Scientist: A target lysine stands out at this site, cradled between a loop and a helix of an 85-residue minibinder. The target is a DUF3223 domain-containing protein from Hyphomicrobiales.

Target sequence: MPVKIGSESFRTKKDAIRHCRAILYRQPLETEIEGEDAEFVHAVFNLRTDKVAELGTRTIVRFLRKLHRHNTPGFFAELSDGTFLDFSFMKAINTLPRASVAGGAVAADTL

Starting binder: DDDFLDIEGGEDYTEEELLLFIDEFKDQAKIFFRLLRKYKNDPKKILREARREIKKYHKKHGLPKDEINEVLYLMSQYLKYLENQ

Folding the sequences together gives this model.
């Protein structure tokens, strides 16, 4: 059964994770994720409803490839107040319900 | 000197998520589990030897250099999970 994220479909969660990792390593660290890659990464970010809630009134300026404090590459959102918010694409994809529907289904079906 | 077990920052991973890591990095995981069996309760030695062998593996297969640290972090998370059982 396909996994759908934004405008992309994948046969498996593993394929979606592989796609995220390809985006992460496509360009050197400390570079902006641009174009269609940025649109996809935003869709991945939106799967993390806890991170979306953490935004509050701040907005996302851009997505970046950055190192965590433990020197591991990852996705970061640069926020309108100049702070950064990291998010794991593995967690995002792992918690995705198969027939995910925004709002109610996610709240009722906590995977 | 290299204490991956006490790294702060980033997100902690569950066992379920660590199984996804194992499936994604199968060859690197084989190296890790062999070292885990060989050096059991010596996590510093396991991670030191893993870094050396995985660095060689990535160089031989032309894999991204920065990915080595991702793999080692996930291994350290697995060791932390085992320690807390």

Colleague: Every structure and effect on binding here comes from computation, not experiment. Each round makes substitutions in the current lead, the best binder so far.

Scientist: What does aspartate 23 to glutamate do to affinity?

Colleague: It is predicted to lower it, so the starting design stays. Binder Asp23, in the first helix, forms a salt bridge with target Lys14. Glutamate keeps the charge, so reach may matter, but the variant has no reliable pose to confirm that.

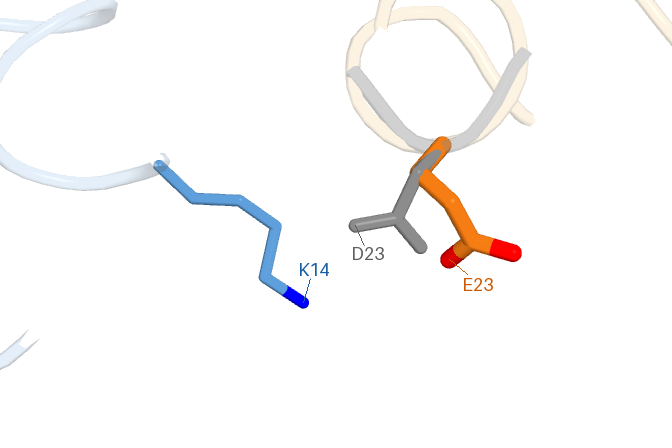
Aspartate 23 to glutamate overlaid on the lead's pose by target Lys14, with the old side chain gray, the new orange and the target blue. Here and below, any dashes link polar atoms that lie close in one sampled model; the discussion ignores those that don't recur across predictions.

Scientist: How would you classify isoleucine 7 to phenylalanine, aspartate 12 to proline and phenylalanine 25 to methionine together?

Colleague: Affinity-reducing in the prediction, with placement uncertain. Binder Ile7 has no steady partner, Phe25 rests against target Arg21, and the binder's Asp12 backbone hydrogen-bonds to target Lys91. Proline might distort that loop, though its effect isn't isolated.

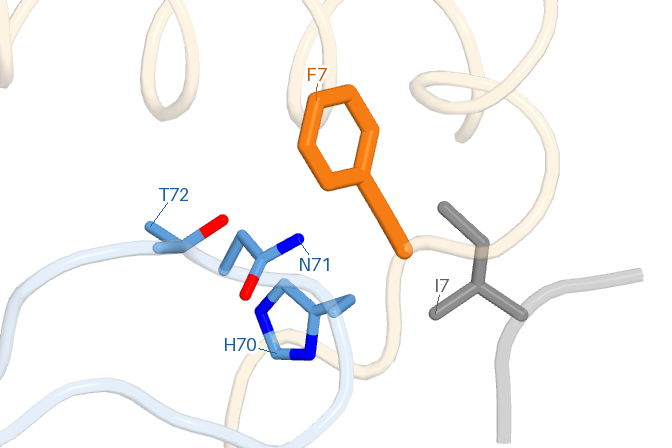
Isoleucine 7 to phenylalanine, overlaid near target His70, Asn71 and Thr72.

Scientist: How do glutamate 8 to tyrosine and glutamate 17 to tryptophan alter the interaction?

Colleague: The modelled interaction is greatly diminished. Binder Glu8 and Glu17 form salt bridges with target Arg69 and Lys91, respectively. Neither aromatic replacement supplies that charge, and no dependable pose emerges.

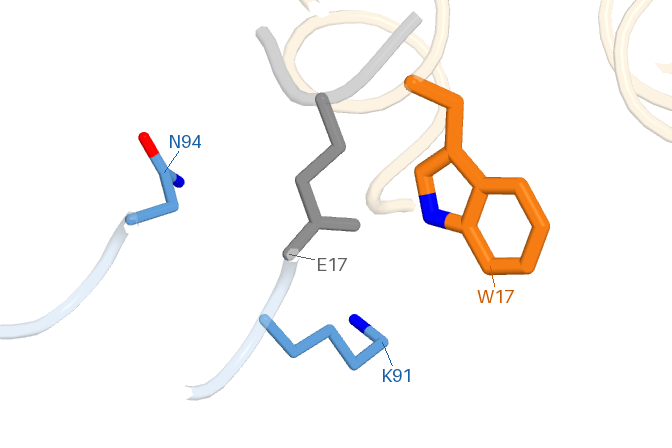
Glutamate 17 to tryptophan, overlaid near target Lys91 and Asn94.

Scientist: Does glutamate 11 to glutamine leave the target bound more firmly?

Colleague: No, less firmly, by prediction. Binder Glu11 pairs with target Arg48 and hydrogen-bonds to the target's Ser88 backbone. The variant's geometry is unresolved, but the charge seems useful despite target Asp86 nearby.

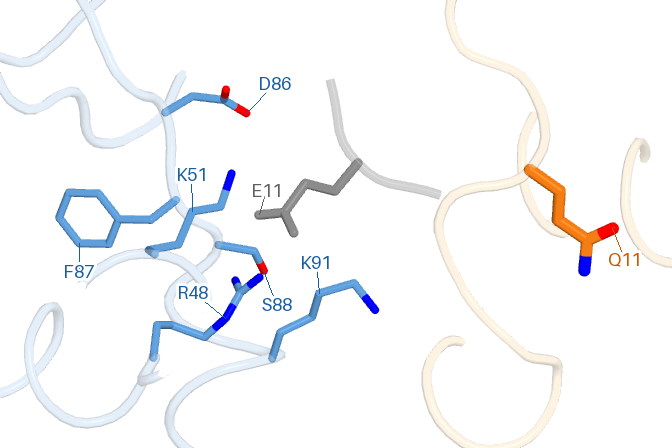
Glutamate 11 to glutamine, overlaid among target Arg48, Asp86, Ser88 and Lys91.

Scientist: What happens to affinity with isoleucine 7 to threonine, aspartate 23 to tryptophan and glutamate 70 to tryptophan?

Colleague: Predicted affinity falls. Binder Glu70, in the fourth helix, pairs with target Arg21 and hydrogen-bonds to target Tyr25. Losing that acid and binder Asp23 plausibly costs their salt bridges, though where the tryptophans settle is unclear.

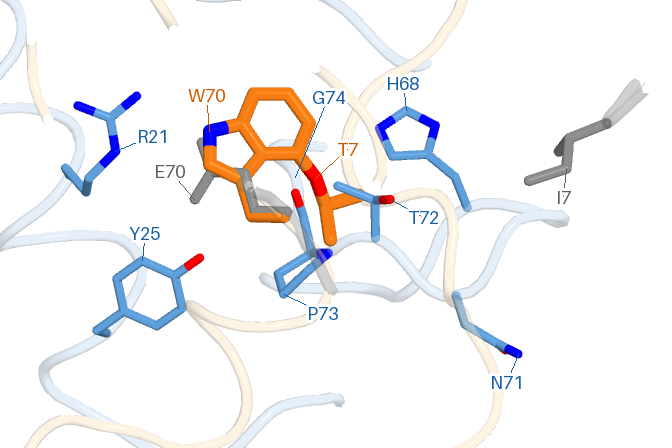
Glutamate 70 to tryptophan and isoleucine 7 to threonine, overlaid near target Arg21, Tyr25 and Thr72.

Scientist: Classify glutamate 24 to aspartate with phenylalanine 25 to glutamate.

Colleague: Strongly affinity-reducing, as computed, with no trustworthy pose. Binder Glu24 bridges target Arg18 and Arg21, while binder Phe25 lies against the latter. A shorter acid may not reach, and extra charge may not replace the ring's packing.

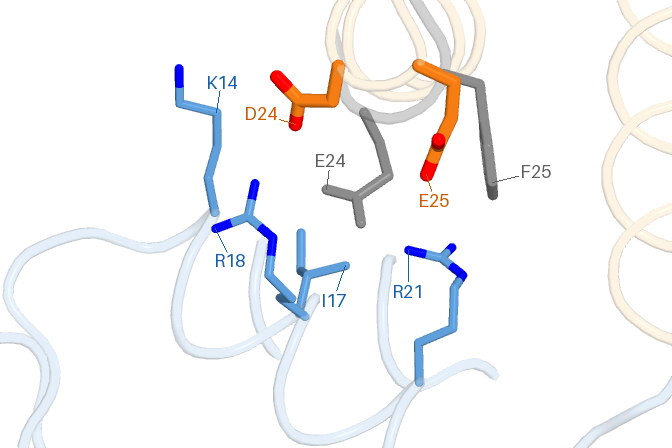
Glutamate 24 to aspartate and phenylalanine 25 to glutamate, overlaid near target Arg18 and Arg21.

Scientist: State how isoleucine 7 to serine with glutamate 67 to glutamine alters the interaction.

Colleague: The predicted interaction is greatly enhanced, and this becomes the current lead. The contacts don't explain why: binder position 7 still lacks a steady partner, and Gln67 meets target Tyr25 as the glutamate does. A small polar residue may suit the loop, or a neutral amide the ring, but neither is tried alone.

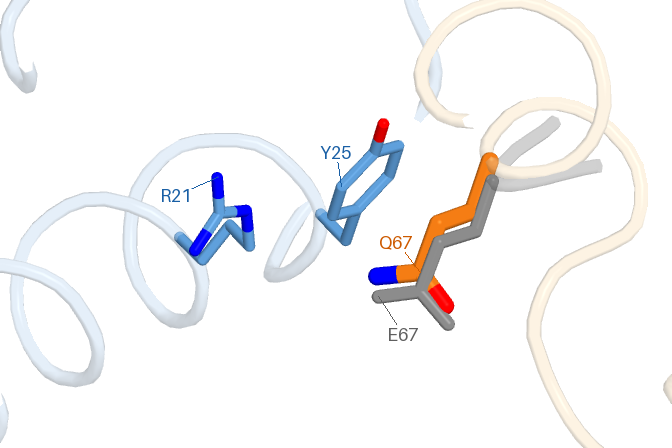
Glutamate 67 to glutamine beside target Arg21 and Tyr25.

Scientist: Is the target held more firmly with glutamate 8 to proline?

Colleague: No, far less firmly in the model, so the lead stands. Its Glu8 only grazes target His68, Arg69 and His70. Proline rests on target Arg69, and binder Glu17 gains a hydrogen bond to target Asn94, so the contacts leave this drop unexplained.

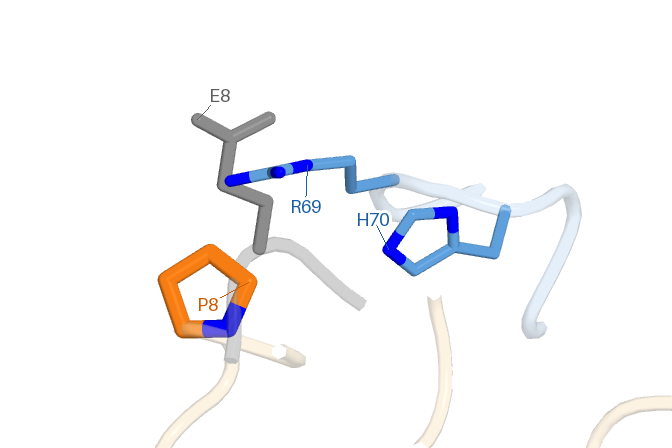
Glutamate 8 to proline beside target Arg69 and His70.

Scientist: What do tyrosine 13 to glutamine and glutamate 17 to glutamine do to affinity?

Colleague: They sharply lower predicted affinity, leaving the pose uncertain. Binder Tyr13 hydrogen-bonds to target Ser88 and lies against target Met90 and Lys91, the cradled lysine. Glutamines offer neither that ring nor binder Glu17's charge, probably undoing the cradle.

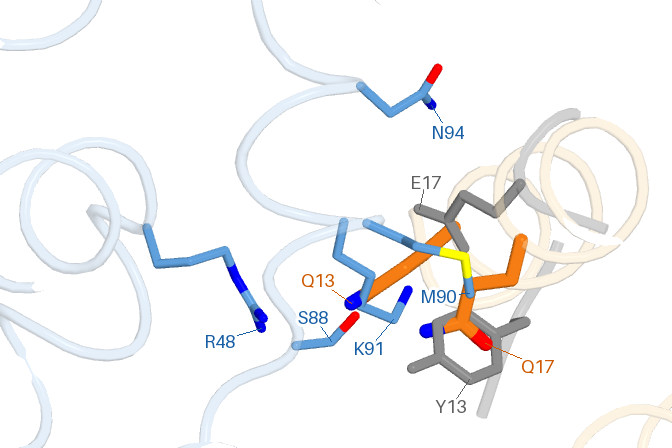
Tyrosine 13 and glutamate 17 to glutamine, overlaid near target Ser88, Met90 and Lys91.

Scientist: Classify the combination of glutamate 8 to proline, phenylalanine 25 to methionine and lysine 26 to proline.

Colleague: Affinity-enhancing by prediction, and all three enter the current lead. Binder Pro8 only brushes the target, and Met25 keeps the packing against target Arg21. Replacing binder Lys26 removes a positive charge near target Lys14, which may ease repulsion. Binder Ser7 gains a hydrogen bond to target His70, and binder Leu20 and Glu24 reach target Lys13 and Lys14, although binder Tyr13 leaves target Met90. Since Pro8 alone fares badly, its companions presumably compensate.

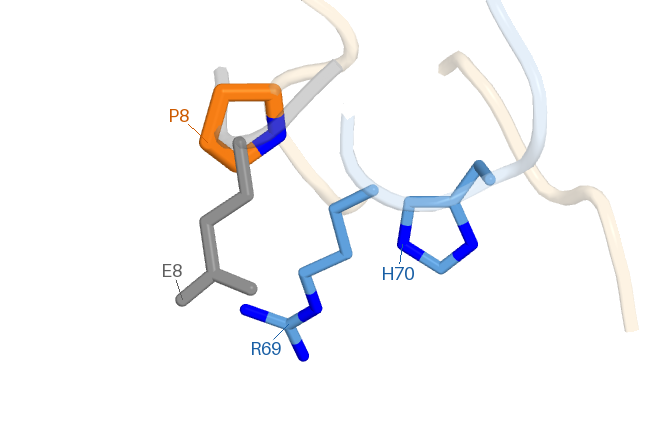
Glutamate 8 to proline near target Arg69 and His70.

Scientist: How does aspartate 66 to glutamate alter the interaction?

Colleague: It leaves the computed interaction essentially unaltered and isn't kept. Either acid lies against target Tyr25 and Leu29, suggesting that this spot tolerates extra length. Elsewhere, binder Phe4 replaces Ser7 in packing against target His70.

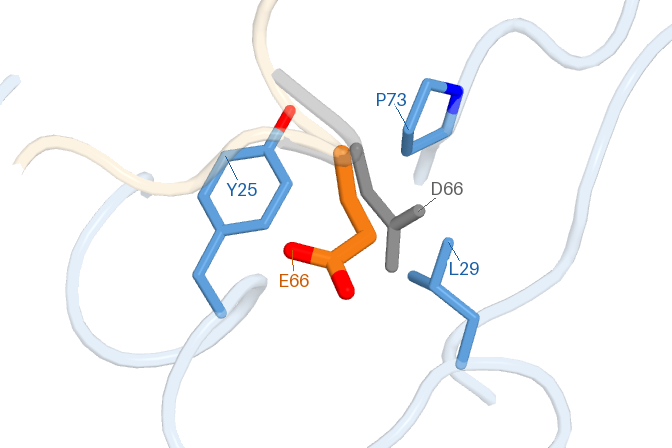
Aspartate 66 to glutamate beside target Tyr25, Leu29 and Pro73.

Scientist: I'm curious whether aspartate 1 to asparagine, proline 8 to tyrosine and glutamate 24 to tryptophan give a firmer hold.

Colleague: No, a much weaker one is expected, with no convincing pose. Binder Asp1 and Pro8 make little or no contact, whereas Glu24 touches target Lys14 and Ile17 and pairs with target Arg21. A bulky neutral ring in that basic patch is a likely culprit, though unproven.

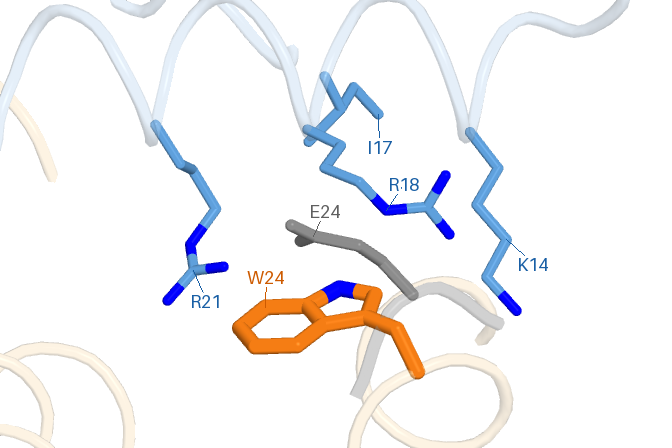
Glutamate 24 to tryptophan among target Lys14, Ile17, Arg18 and Arg21.

Scientist: What do aspartate 2 to glutamate, methionine 25 to histidine and serine 76 to asparagine do to affinity?

Colleague: They lower it steeply in the prediction. Of these binder residues, only Met25 has a steady partner, target Arg21. Polar histidine may fit the arginine's hydrocarbon stem less well, but with simultaneous changes and an unsettled pose, that is a guess.

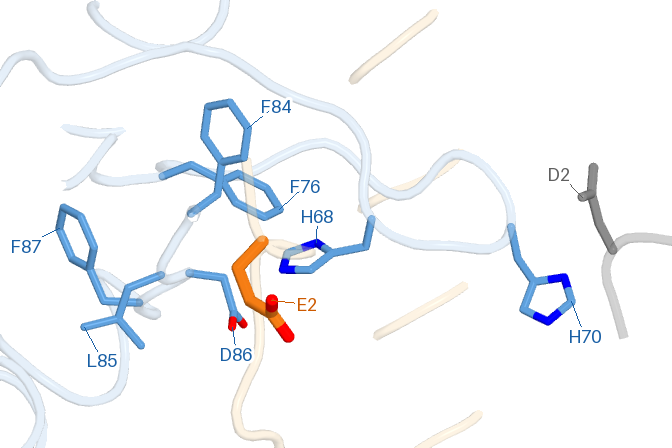
Aspartate 2 to glutamate, overlaid near target His68, His70 and Asp86.

Scientist: Classify glutamate 17 to tyrosine.

Colleague: Strongly affinity-reducing, as modelled. Binder Glu17 nestles against target Lys91 and Asn94, neutralizing the lysine. The variant can't be placed reliably, but this lone substitution suggests that the position needs the acid's charge, its smaller size, or both.

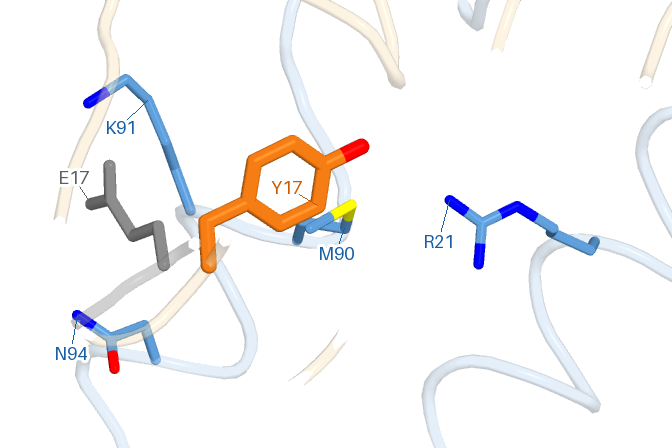
Glutamate 17 to tyrosine, overlaid near target Met90, Lys91 and Asn94.

Scientist: State how tyrosine 13 to histidine, tyrosine 73 to leucine and leucine 74 to glutamate alter the interaction.

Colleague: The predicted interaction is greatly diminished, and the pose is doubtful. Histidine may miss binder Tyr13's hydrogen bond to target Ser88, leucine offers target Thr72 less surface, and glutamate puts charge where binder Leu74 meets the target's nonpolar Met90. Any could contribute.

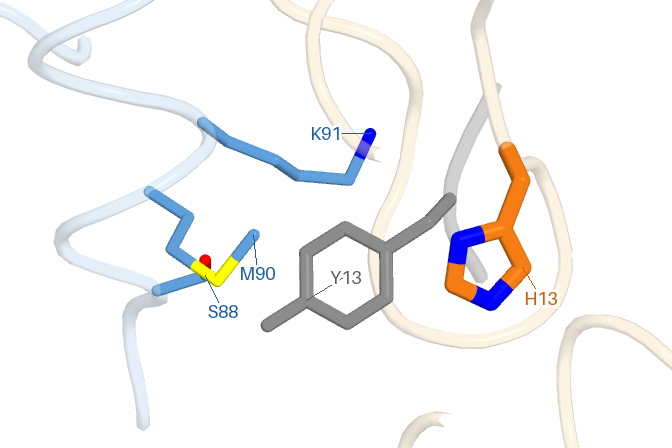
Tyrosine 13 to histidine, overlaid near target Ser88, Met90 and Lys91.

Scientist: Do glutamate 16 to glutamine and leucine 74 to isoleucine leave the target bound more firmly?

Colleague: No, less firmly, as computed. Binder Gln16 turns packing against target Asn94 into a hydrogen bond, but Ile74, branching nearer the backbone, only skims target Met90 and Arg21. Binder Glu24 also loses packing on that arginine. Those losses may outweigh new contacts from binder Tyr13 and Glu17 to target Met90, and binder Phe4 to target His70.

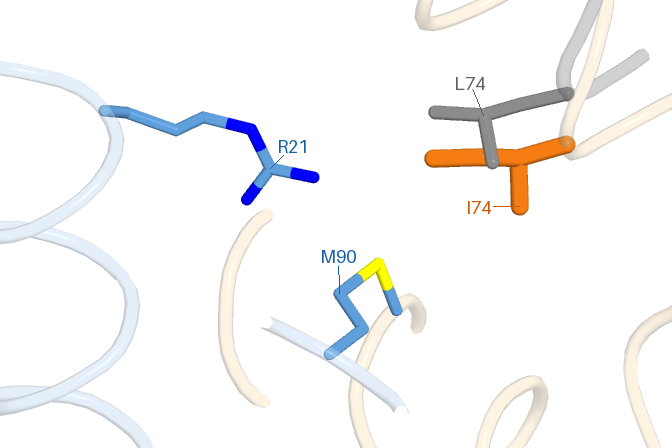
Leucine 74 to isoleucine beside target Arg21 and Met90.

Scientist: What does aspartate 12 to glutamate do to affinity?

Colleague: It raises predicted affinity and joins the current lead. The backbone hydrogen bond to target Lys91 persists, so the benefit may be indirect. Target His70 gains a backbone hydrogen bond from binder Asp3 and packing from binder Phe4, while losing packing from binder Ser7.

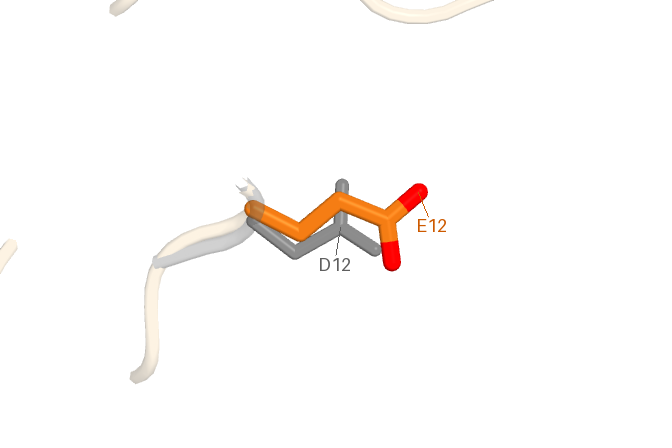
Aspartate 12 to glutamate, with no target residue close enough to draw.

Scientist: Which design is best overall?

Colleague: That one, with a confidently modelled interface and far better predicted binding than the start. It carries Ser7, Pro8, Glu12, Met25, Pro26 and Gln67.

Final binder: DDDFLDSPGGEEYTEEELLLFIDEMPDQAKIFFRLLRKYKNDPKKILREARREIKKYHKKHGLPKDQINEVLYLMSQYLKYLENQ

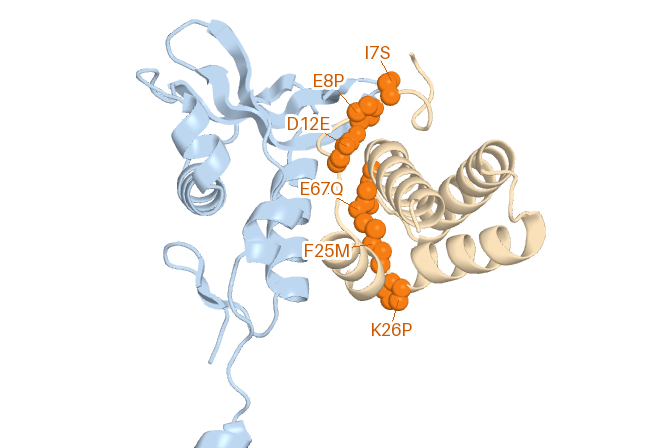
The final complex, with the target pale blue, the binder pale orange and side chains differing from the start as orange spheres.

Scientist: What does this target want from a binder?

Colleague: The predictions favor well-placed acids: binder Glu11 facing target Arg48 and Lys51, binder Glu17 facing target Lys91, and binder Glu24 and Glu70 facing target Arg21. Around them, they favor keeping binder Tyr13's ring and hydroxyl at target Ser88 and Lys91, binder Leu74 on target Met90, and a nonpolar side chain at binder position 25. Length matters locally, with glutamate preferred at binder position 12, aspartate at 23, and either accepted at 66.

The binder's Ser7 with Gln67, and Pro8 with Met25 and Pro26, are supported only as groups. The predictions disfavor Pro8 without those companions, neutralizing Glu11, and variants that trade salt-bridging acids for bulky aromatics or make nonpolar contacts polar.